Fitting a nanobody to ribonuclease VapC

This site on the bacterial ribonuclease VapC poses a mixed chemical problem. Leucines and a phenylalanine offer nonpolar surface, but they lie among arginines and aspartates, whose charges are costly to bury without partners.

Target sequence: MILIDTSAWVEFLRDTGSPACIRVDASLDGDIATCHPVRMEVLAGARSDRHLRRLRGLLARATTLDTLASDSEDAASLYRTCRQHGETVRKLIDCLIGAHAIRAGVPVLHADADFDVLARHTALTVDGR

Starting nanobody: QVQLVESGGGLVQAGGSLRLSCAASGFTSILLFMGWYRQAPGKQRELVAAIYFGGDTEYADFVEGRFTISRGNAKNTVYLQMNSLSVEDTAVYYCATTRRLLEDVEPTYWGQGTQVTVSS

Structure prediction before any mutation:
């Protein structure tokens, strides 16, 4: 099972032909996960009720990882751990997504360097490594 | 190679029924959107019905409950059941899809179409 980050979803939805786009396309028939932070970011991009319906249909393929109260504290710890090693995760929401992935024991499929930073300094794993 | 193939068109008397089929091939994954469109002579192409992966459906107002879109058991296959047909339903019917779900854009992949002719 893999957690698909918002950055990888955007590559797929734009049909960019990037490595993340190709990897998302290959993963859709398999065992995929989402979480509420990713769901929020994807659905917030809807421009119409029809567009929202399409995005909901996309996310319905994924198993939703529930958010626990511990996830926000774990996200803060992930951020601080990276900073202690001299690297900054640019978006705190990426730490929250990372906390979901670590707790679930699943790799993250992404197109955002924040997850590479997390993978260097935490238990987070990235898809394709 | 991406391909959409429609079938099931033909000649039918008013009040009759037809079932259209579309099979999409050359896509790596299940398509998250598939739609039926039609074009009558001298008119612009218009949405008839759409189905989304989650099972949500959408119909044009002129359908008035007469048509039903559904997914088949085969991957990337859809049907359009057309009941209570009238002469105004005479058109070429197209199957269409897109991968560009980030924006609300027109379909980018189209079939060649199947003719539906309703006689009075």
């Amino acid at each position: 099972m893999i957690l698909i980050d918002t950055s990888a979803w955007v590559e797929f939805l734009r049909d960019t032909g990037s490595p993340a786009c190709i990897r998302v396309d290959a993963s859709l028939d398999g065992d995929i996960a989402t979480c509420h932070p990713v769901r929020m970011e994807v659905l917030a991009g809807a421009r119409s009720d029809r567009h929202l319906r399409r995005l909901r249909g996309l996310l319905a393929r994924a198993t939703t990882l529930d958010t626990l109260a511990s996830d926000s504290e774990d996200a803060a710890s992930l951020y601080r751990t990276c900073r202690q090693h001299g690297e900054t995760v640019r978006k705190l929401i990426d730490c929250l997504i990372g906390a979901h992935a670590i707790r679930a024991g699943v790799p993250v499929l992404h197109a955002d360097a924040d997850f590479d930073v997390l993978a260097r300094h935490t238990a987070l794993t990235v898809d394709g490594r | 190679q991406v391909q959409l193939v429609e079938s099931g068109g033909g000649l039918v008397q008013a009040g009759g029924s037809l079932r259209l089929s579309c099979a999409a091939s050359g896509f790596t994954s299940i398509l998250l959107f598939m739609g039926w469109y039609r074009q009558a002579p001298g008119k612009q192409r218009e949405l008839v019905a759409a189905i989304y992966f989650g099972g949500d459906t959408e119909y044009a107002d002129f359908v008035e409950g007469r048509f039903t879109i559904s997914r088949g058991n085969a991957k990337n296959t859809v049907y359009l059941q057309m009941n209570s047909l009238s002469v105004e339903d005479t058109a070429v019917y197209y199957c269409a899809t897109t991968r560009r779900l980030l924006e609300d854009v027109e379909p980018t992949y189209w079939g060649q179409g199947t003719q539906v002719t309703v006689s009075s």

All structures and outcomes here are computed, and none has been confirmed by experiment. Numbering runs sequentially along each chain, without an antibody scheme, and CDR1 to CDR3 are the nanobody's binding loops. Each step makes replacements in the incumbent, the best binder so far, and is compared with it.

1. In CDR3, Asp104 hydrogen-bonds to target Ser48 and forms a salt bridge with target Arg54. Suppose p.Asp104Ser were present: would the nanobody be a poorer binder? Prediction: Yes, a poorer one, so the incumbent stays. No reliable binding pose emerges, perhaps because the short, neutral serine cannot balance the arginine's charge.

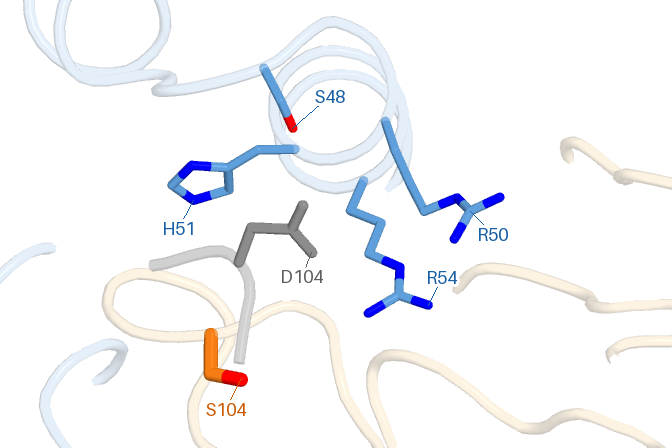
The p.Asp104Ser site, with the old side chain gray, the new one orange, and target Ser48, Arg50, His51 and Arg54 blue. The close-ups each come from a single predicted structure, whose polar contacts are dashed; a bond that most other predictions lack is treated as absent in the text.

2. Phe33 in CDR1 rests against target Arg54, while Gly54 in CDR2 and Arg100 in CDR3 graze target Gly57 and Leu13, respectively. Are p.Phe33His, p.Gly54Leu and p.Arg100Lys together likely to make the binder stickier? Prediction: No, likely less sticky, and they are dropped. The variant cannot be placed with confidence. Crowding by leucine is possible, but no single replacement can be blamed.

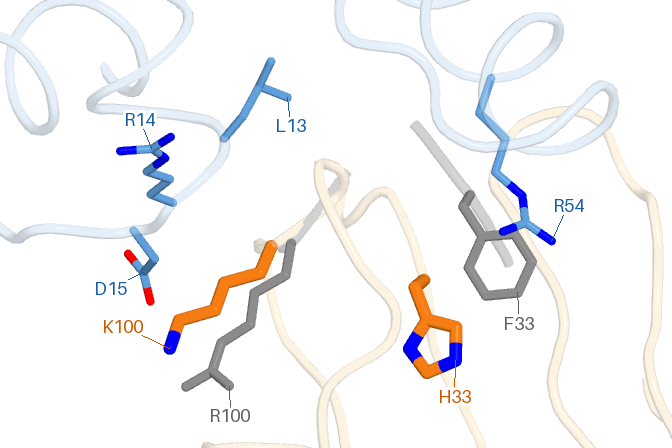
Replacements p.Arg100Lys and p.Phe33His with target Leu13, Arg14, Asp15 and Arg54.

3. Leu101 in CDR3 lies against target Leu13 and Arg54, and its backbone hydrogen-bonds to target His51. How would you describe the impact of p.Leu101Phe on binding? Prediction: Negligible, most likely, so leucine stays. Phenylalanine keeps these contacts and adds a backbone bond to target Leu13. Elsewhere, contacts are both gained and lost, and may cancel out.

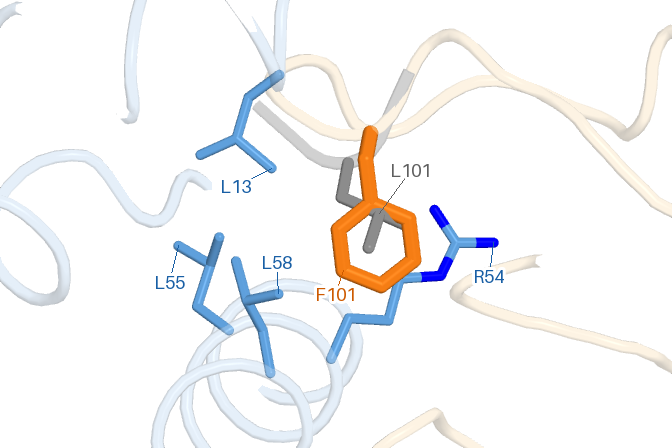
Replacement p.Leu101Phe with target Leu13, Arg54, Leu55 and Leu58.

4. In CDR2, Tyr52 meets target Arg53 and Arg54, and Phe53 meets target Arg61; in CDR3, Leu102 touches target Leu13 and Arg14. Is a variant with p.Tyr52Arg, p.Phe53Tyr and p.Leu102Tyr worth synthesizing for tighter binding? Prediction: No, it probably binds worse, and the incumbent stands. Its pose is uncertain. The target's arginines may repel the new one, though that replacement is not tested alone.

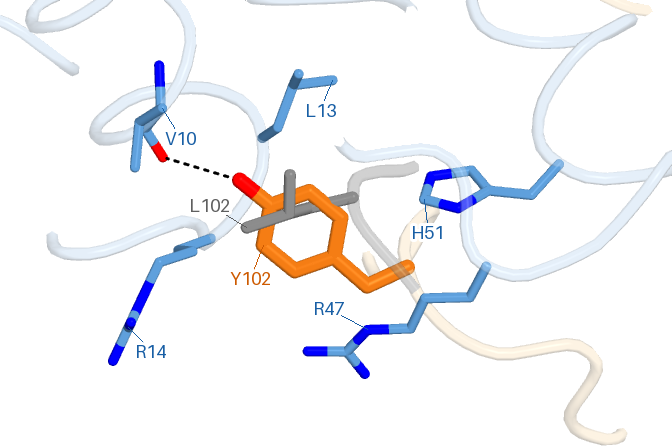
Replacement p.Leu102Tyr with target Leu13, Arg14, Arg47 and His51.

5. Binder Phe33 and Tyr52 both contact target Arg54, the tyrosine also reaches target Arg53, and binder Arg100 brushes target Leu13. With p.Phe33Arg, p.Tyr52Glu and p.Arg100Met, would the binder hold on more firmly? Prediction: No, less firmly, and none is kept. No dependable complex appears, possibly because two rings that supported the target's arginines are gone.

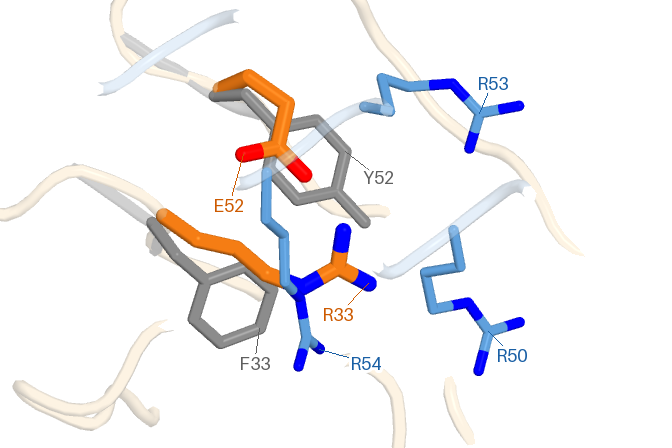
Replacements p.Tyr52Glu and p.Phe33Arg, overlaid on the earlier pose, with target Arg50, Arg53 and Arg54.

6. Arg99 in CDR3 forms a salt bridge with target Asp25. Would a p.Arg99Tyr variant bind better or worse than the incumbent? Prediction: Worse; binding drops, and arginine stays. The variant has no trustworthy pose, suggesting that the starting design depends on this charge pair.

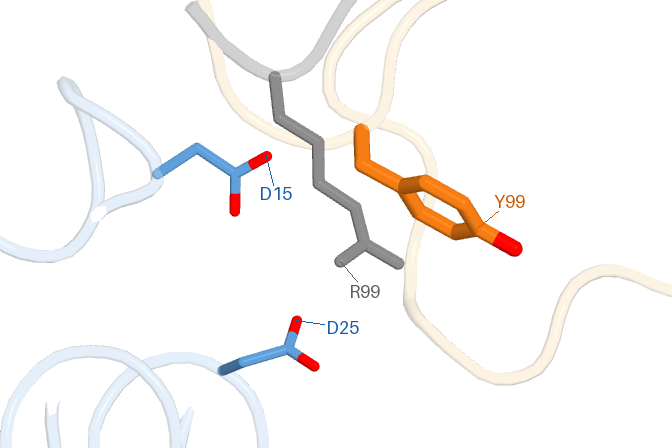
Replacement p.Arg99Tyr with target Asp15 and Asp25.

7. Ser29 in CDR1 hydrogen-bonds to target Asp25 and touches target Leu28. Binder Tyr52 lies against target Arg53 and Arg54, and binder Phe53 against target Arg61. Suppose p.Ser29Arg, p.Tyr52Phe and p.Phe53Tyr were present: would this be a poorer binder? Prediction: No, a better one, and all three carry forward. Arg29 forms a salt bridge with target Asp15, hydrogen-bonds to the backbone of target Phe12 and touches target Asp25. Phe52 retains target Arg54, while Tyr53 spans target Leu58 and Arg61. A long, positive side chain plausibly suits the acidic patch, but the credit belongs to the set.

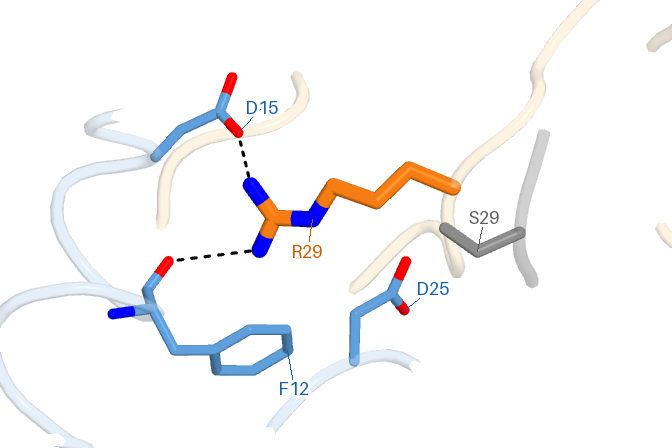
Replacement p.Ser29Arg, with the old binder overlaid on the new pose, beside target Phe12, Asp15 and Asp25.

8. Binder Arg99 now rests against target Asp15. Is p.Arg99Tyr likely to make this incumbent stickier? Prediction: No, likely unchanged, so it is not adopted. Tyrosine only skims that aspartate, while binder Arg29 gains a salt bridge to target Asp25. Arg29 may now supply the charge whose loss seems costly in step 6.

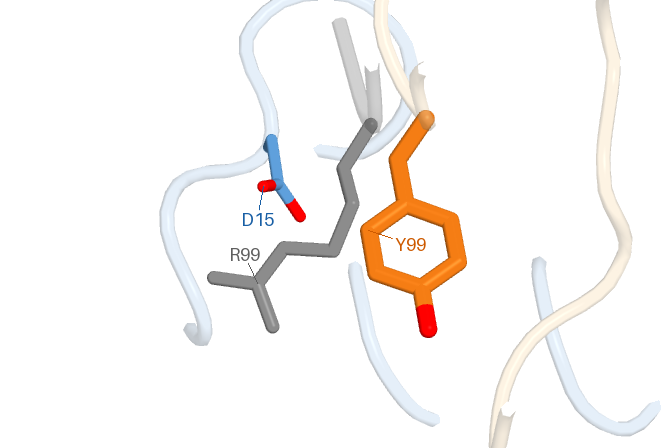
Replacement p.Arg99Tyr with target Asp15.

9. In CDR3, Leu102 contacts target Arg14, while Glu103 touches target Arg47 and hydrogen-bonds through its backbone to target Arg54. What is the impact of p.Leu102Asp with p.Glu103Asp on binding? Prediction: Positive, most likely, and both are kept. Each aspartate only grazes target Arg47 and His51, and binder Tyr53 gains a hydrogen bond to target Arg61. Extra negative charge may suit this basic region, though the direct contacts explain little.

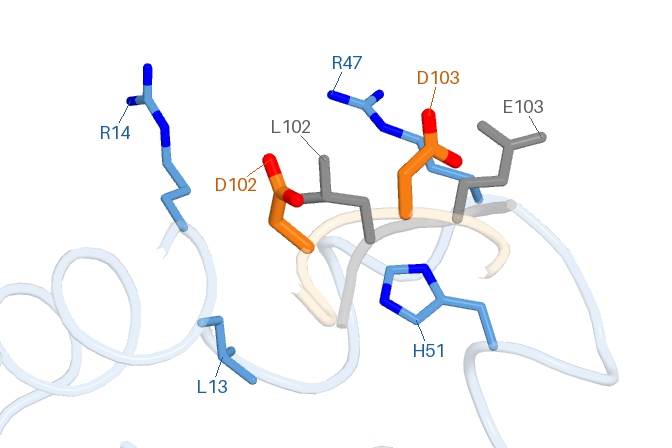
Replacements p.Glu103Asp and p.Leu102Asp with target Leu13, Arg14, Arg47 and His51.

10. Thr98 in CDR3 has no lasting contact with the target. Is p.Thr98Ser worth synthesizing for tighter binding? Prediction: Yes, likely worth it, and it joins the incumbent. Serine makes no lasting contact either, but binder Leu101 now reaches target Leu55. Removing a methyl group may let the loop settle differently.

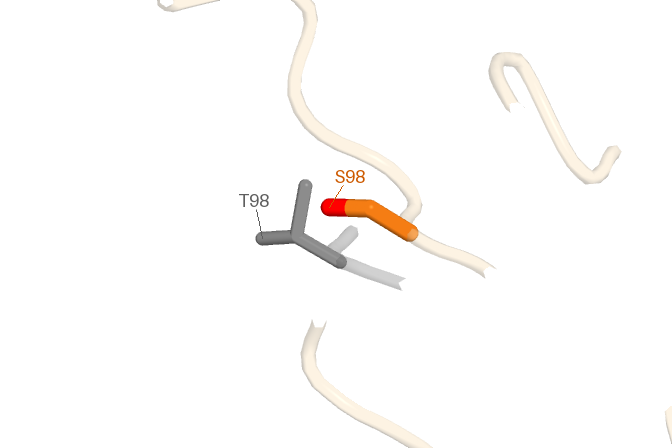
Replacement p.Thr98Ser, with no target residue near enough to draw.

11. Ile30 in CDR1 lies against target Asp25 and Leu28, with a backbone hydrogen bond to the former, and binder Arg99 pairs with target Asp15. Given p.Ile30Val and p.Arg99Leu, would the binder hold on more firmly? Prediction: No, less firmly, so both are dropped. Val30 keeps the bond and the leucine contact but loses its packing against the aspartate. Leu99 touches target Asp15 without a salt bridge, and its CDR3 neighbors lose hydrogen bonds. Either replacement could be responsible.

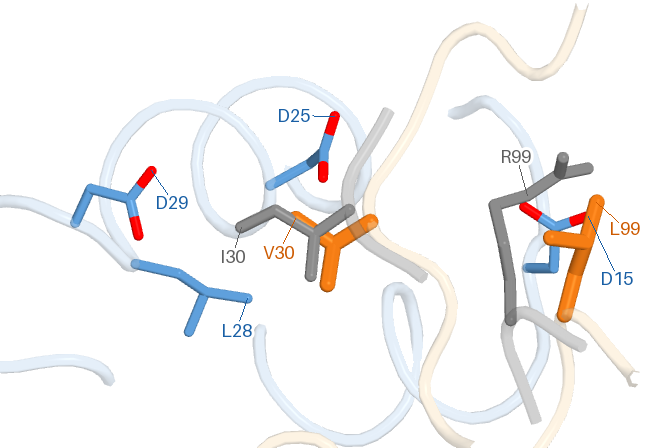
Replacements p.Ile30Val and p.Arg99Leu with target Asp15, Asp25, Leu28 and Asp29.

12. Asp56 in CDR2 just brushes target Gly57. If you ordered p.Asp56Val, would it bind better or worse than the incumbent? Prediction: Better; binding improves, and valine is kept. It lightly touches target Arg53, Arg54 and Gly57, while binder Tyr53 gains contact with target Leu58 and several CDR3 contacts come or go. Valine may be easier to shield from water than aspartate, but the cause is unclear.

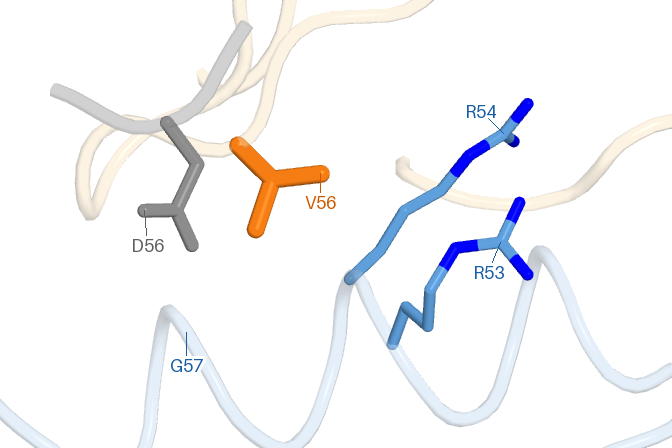
Replacement p.Asp56Val with target Arg53, Arg54 and Gly57.

13. Binder Phe33 no longer touches the target consistently. Suppose p.Phe33Met were present: would this be a poorer binder? Prediction: No, a better one, which becomes the incumbent. Methionine also lacks a steady partner on the target, so contacts do not explain the gain.

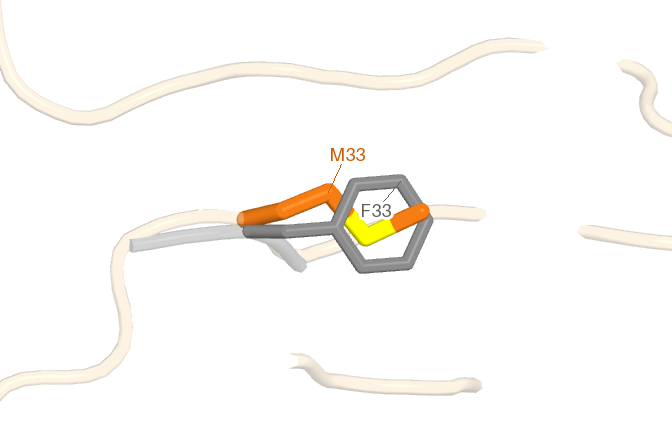
Replacement p.Phe33Met, with no target residue close enough to show.

14. Asp103 in CDR3 hydrogen-bonds to target Ser48. Is p.Asp103Glu likely to make the binder stickier? Prediction: No, likely unchanged, and aspartate stays. Glutamate keeps the bond and also reaches target Arg50, suggesting that either acid serves here.

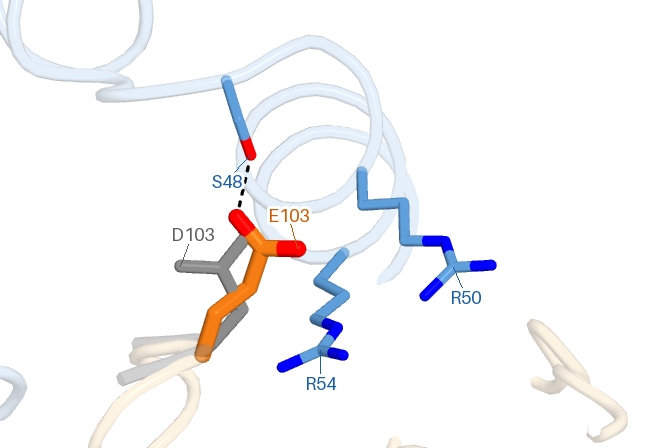
Replacement p.Asp103Glu with target Ser48, Arg50 and Arg54.

15. Binder Arg99 lies against target Asp15 in a salt bridge. How would you describe the impact of p.Arg99Tyr on binding in this incumbent? Prediction: Negligible, most likely, so arginine remains. Tyrosine makes only glancing contact with the aspartate. The bridge seems dispensable, perhaps because binder Arg29 serves the same patch.

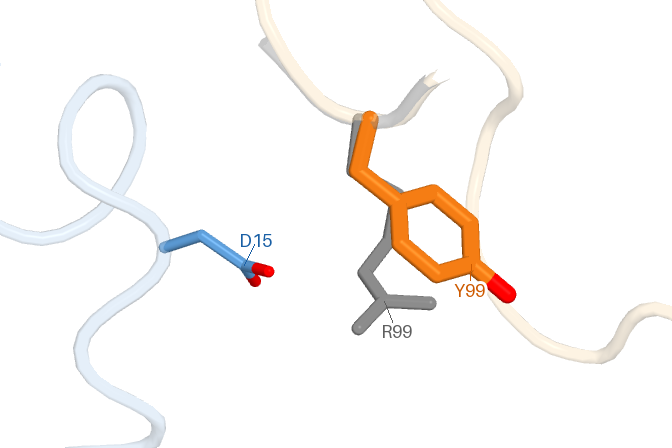
Replacement p.Arg99Tyr beside target Asp15.

16. In CDR3, Arg100 hydrogen-bonds to the backbone of target Leu13 and touches target Arg14, while Asp104 pairs with target Arg47. Is p.Arg100Asp with p.Asp104Tyr worth synthesizing for tighter binding? Prediction: No, it probably binds worse, and the incumbent stands. Neither new residue holds a steady target contact. Losing either attachment, or both, could account for the drop.

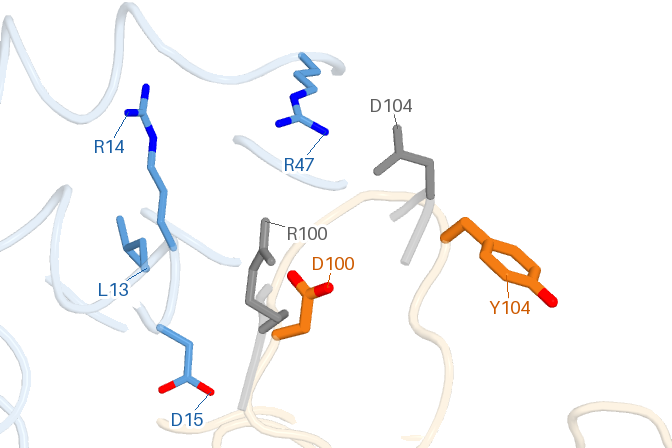
Replacements p.Arg100Asp and p.Asp104Tyr with target Leu13, Arg14, Asp15 and Arg47.

The best design is the incumbent from step 13, predicted to bind far better than the start, with a confidently modelled interface. It carries p.Ser29Arg, p.Phe33Met, p.Tyr52Phe, p.Phe53Tyr, p.Asp56Val, p.Thr98Ser, p.Leu102Asp and p.Glu103Asp.

Final sequence: QVQLVESGGGLVQAGGSLRLSCAASGFTRILLMMGWYRQAPGKQRELVAAIFYGGVTEYADFVEGRFTISRGNAKNTVYLQMNSLSVEDTAVYYCATSRRLDDDVEPTYWGQGTQVTVSS

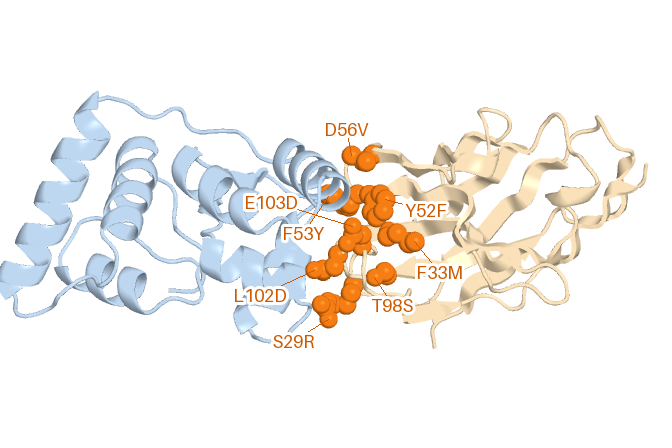
The final complex, with the target pale blue, the binder pale orange and side chains that differ from the start as orange spheres.

The predictions favor matching each charged patch on VapC. Binder Arg29, supported by Arg99, serves the acidic patch of target Asp15 and Asp25. Acids at binder positions 102 to 104 face target Arg47 and Ser48, and binder Glu58 pairs with target Arg54.

They also favor nonpolar and aromatic cover: binder Ile30 on target Leu28, binder Leu32 on target Phe12, and leucine or phenylalanine at binder position 101 against target Leu13 and Arg54. Rings at binder positions 52 and 53 lie along target Arg54 and Arg61, with Tyr53 adding hydrogen bonds. Binder Met33, Val56 and Ser98 are each preferred despite little or no direct contact.

The predictions argue against removing binder Asp104, or replacing Arg99 when Arg29 is absent. Charged residues at binder position 52, histidine or arginine at 33, valine at 30 and replacements of Arg100 also warrant caution, although each appears only in an unfavorable combination.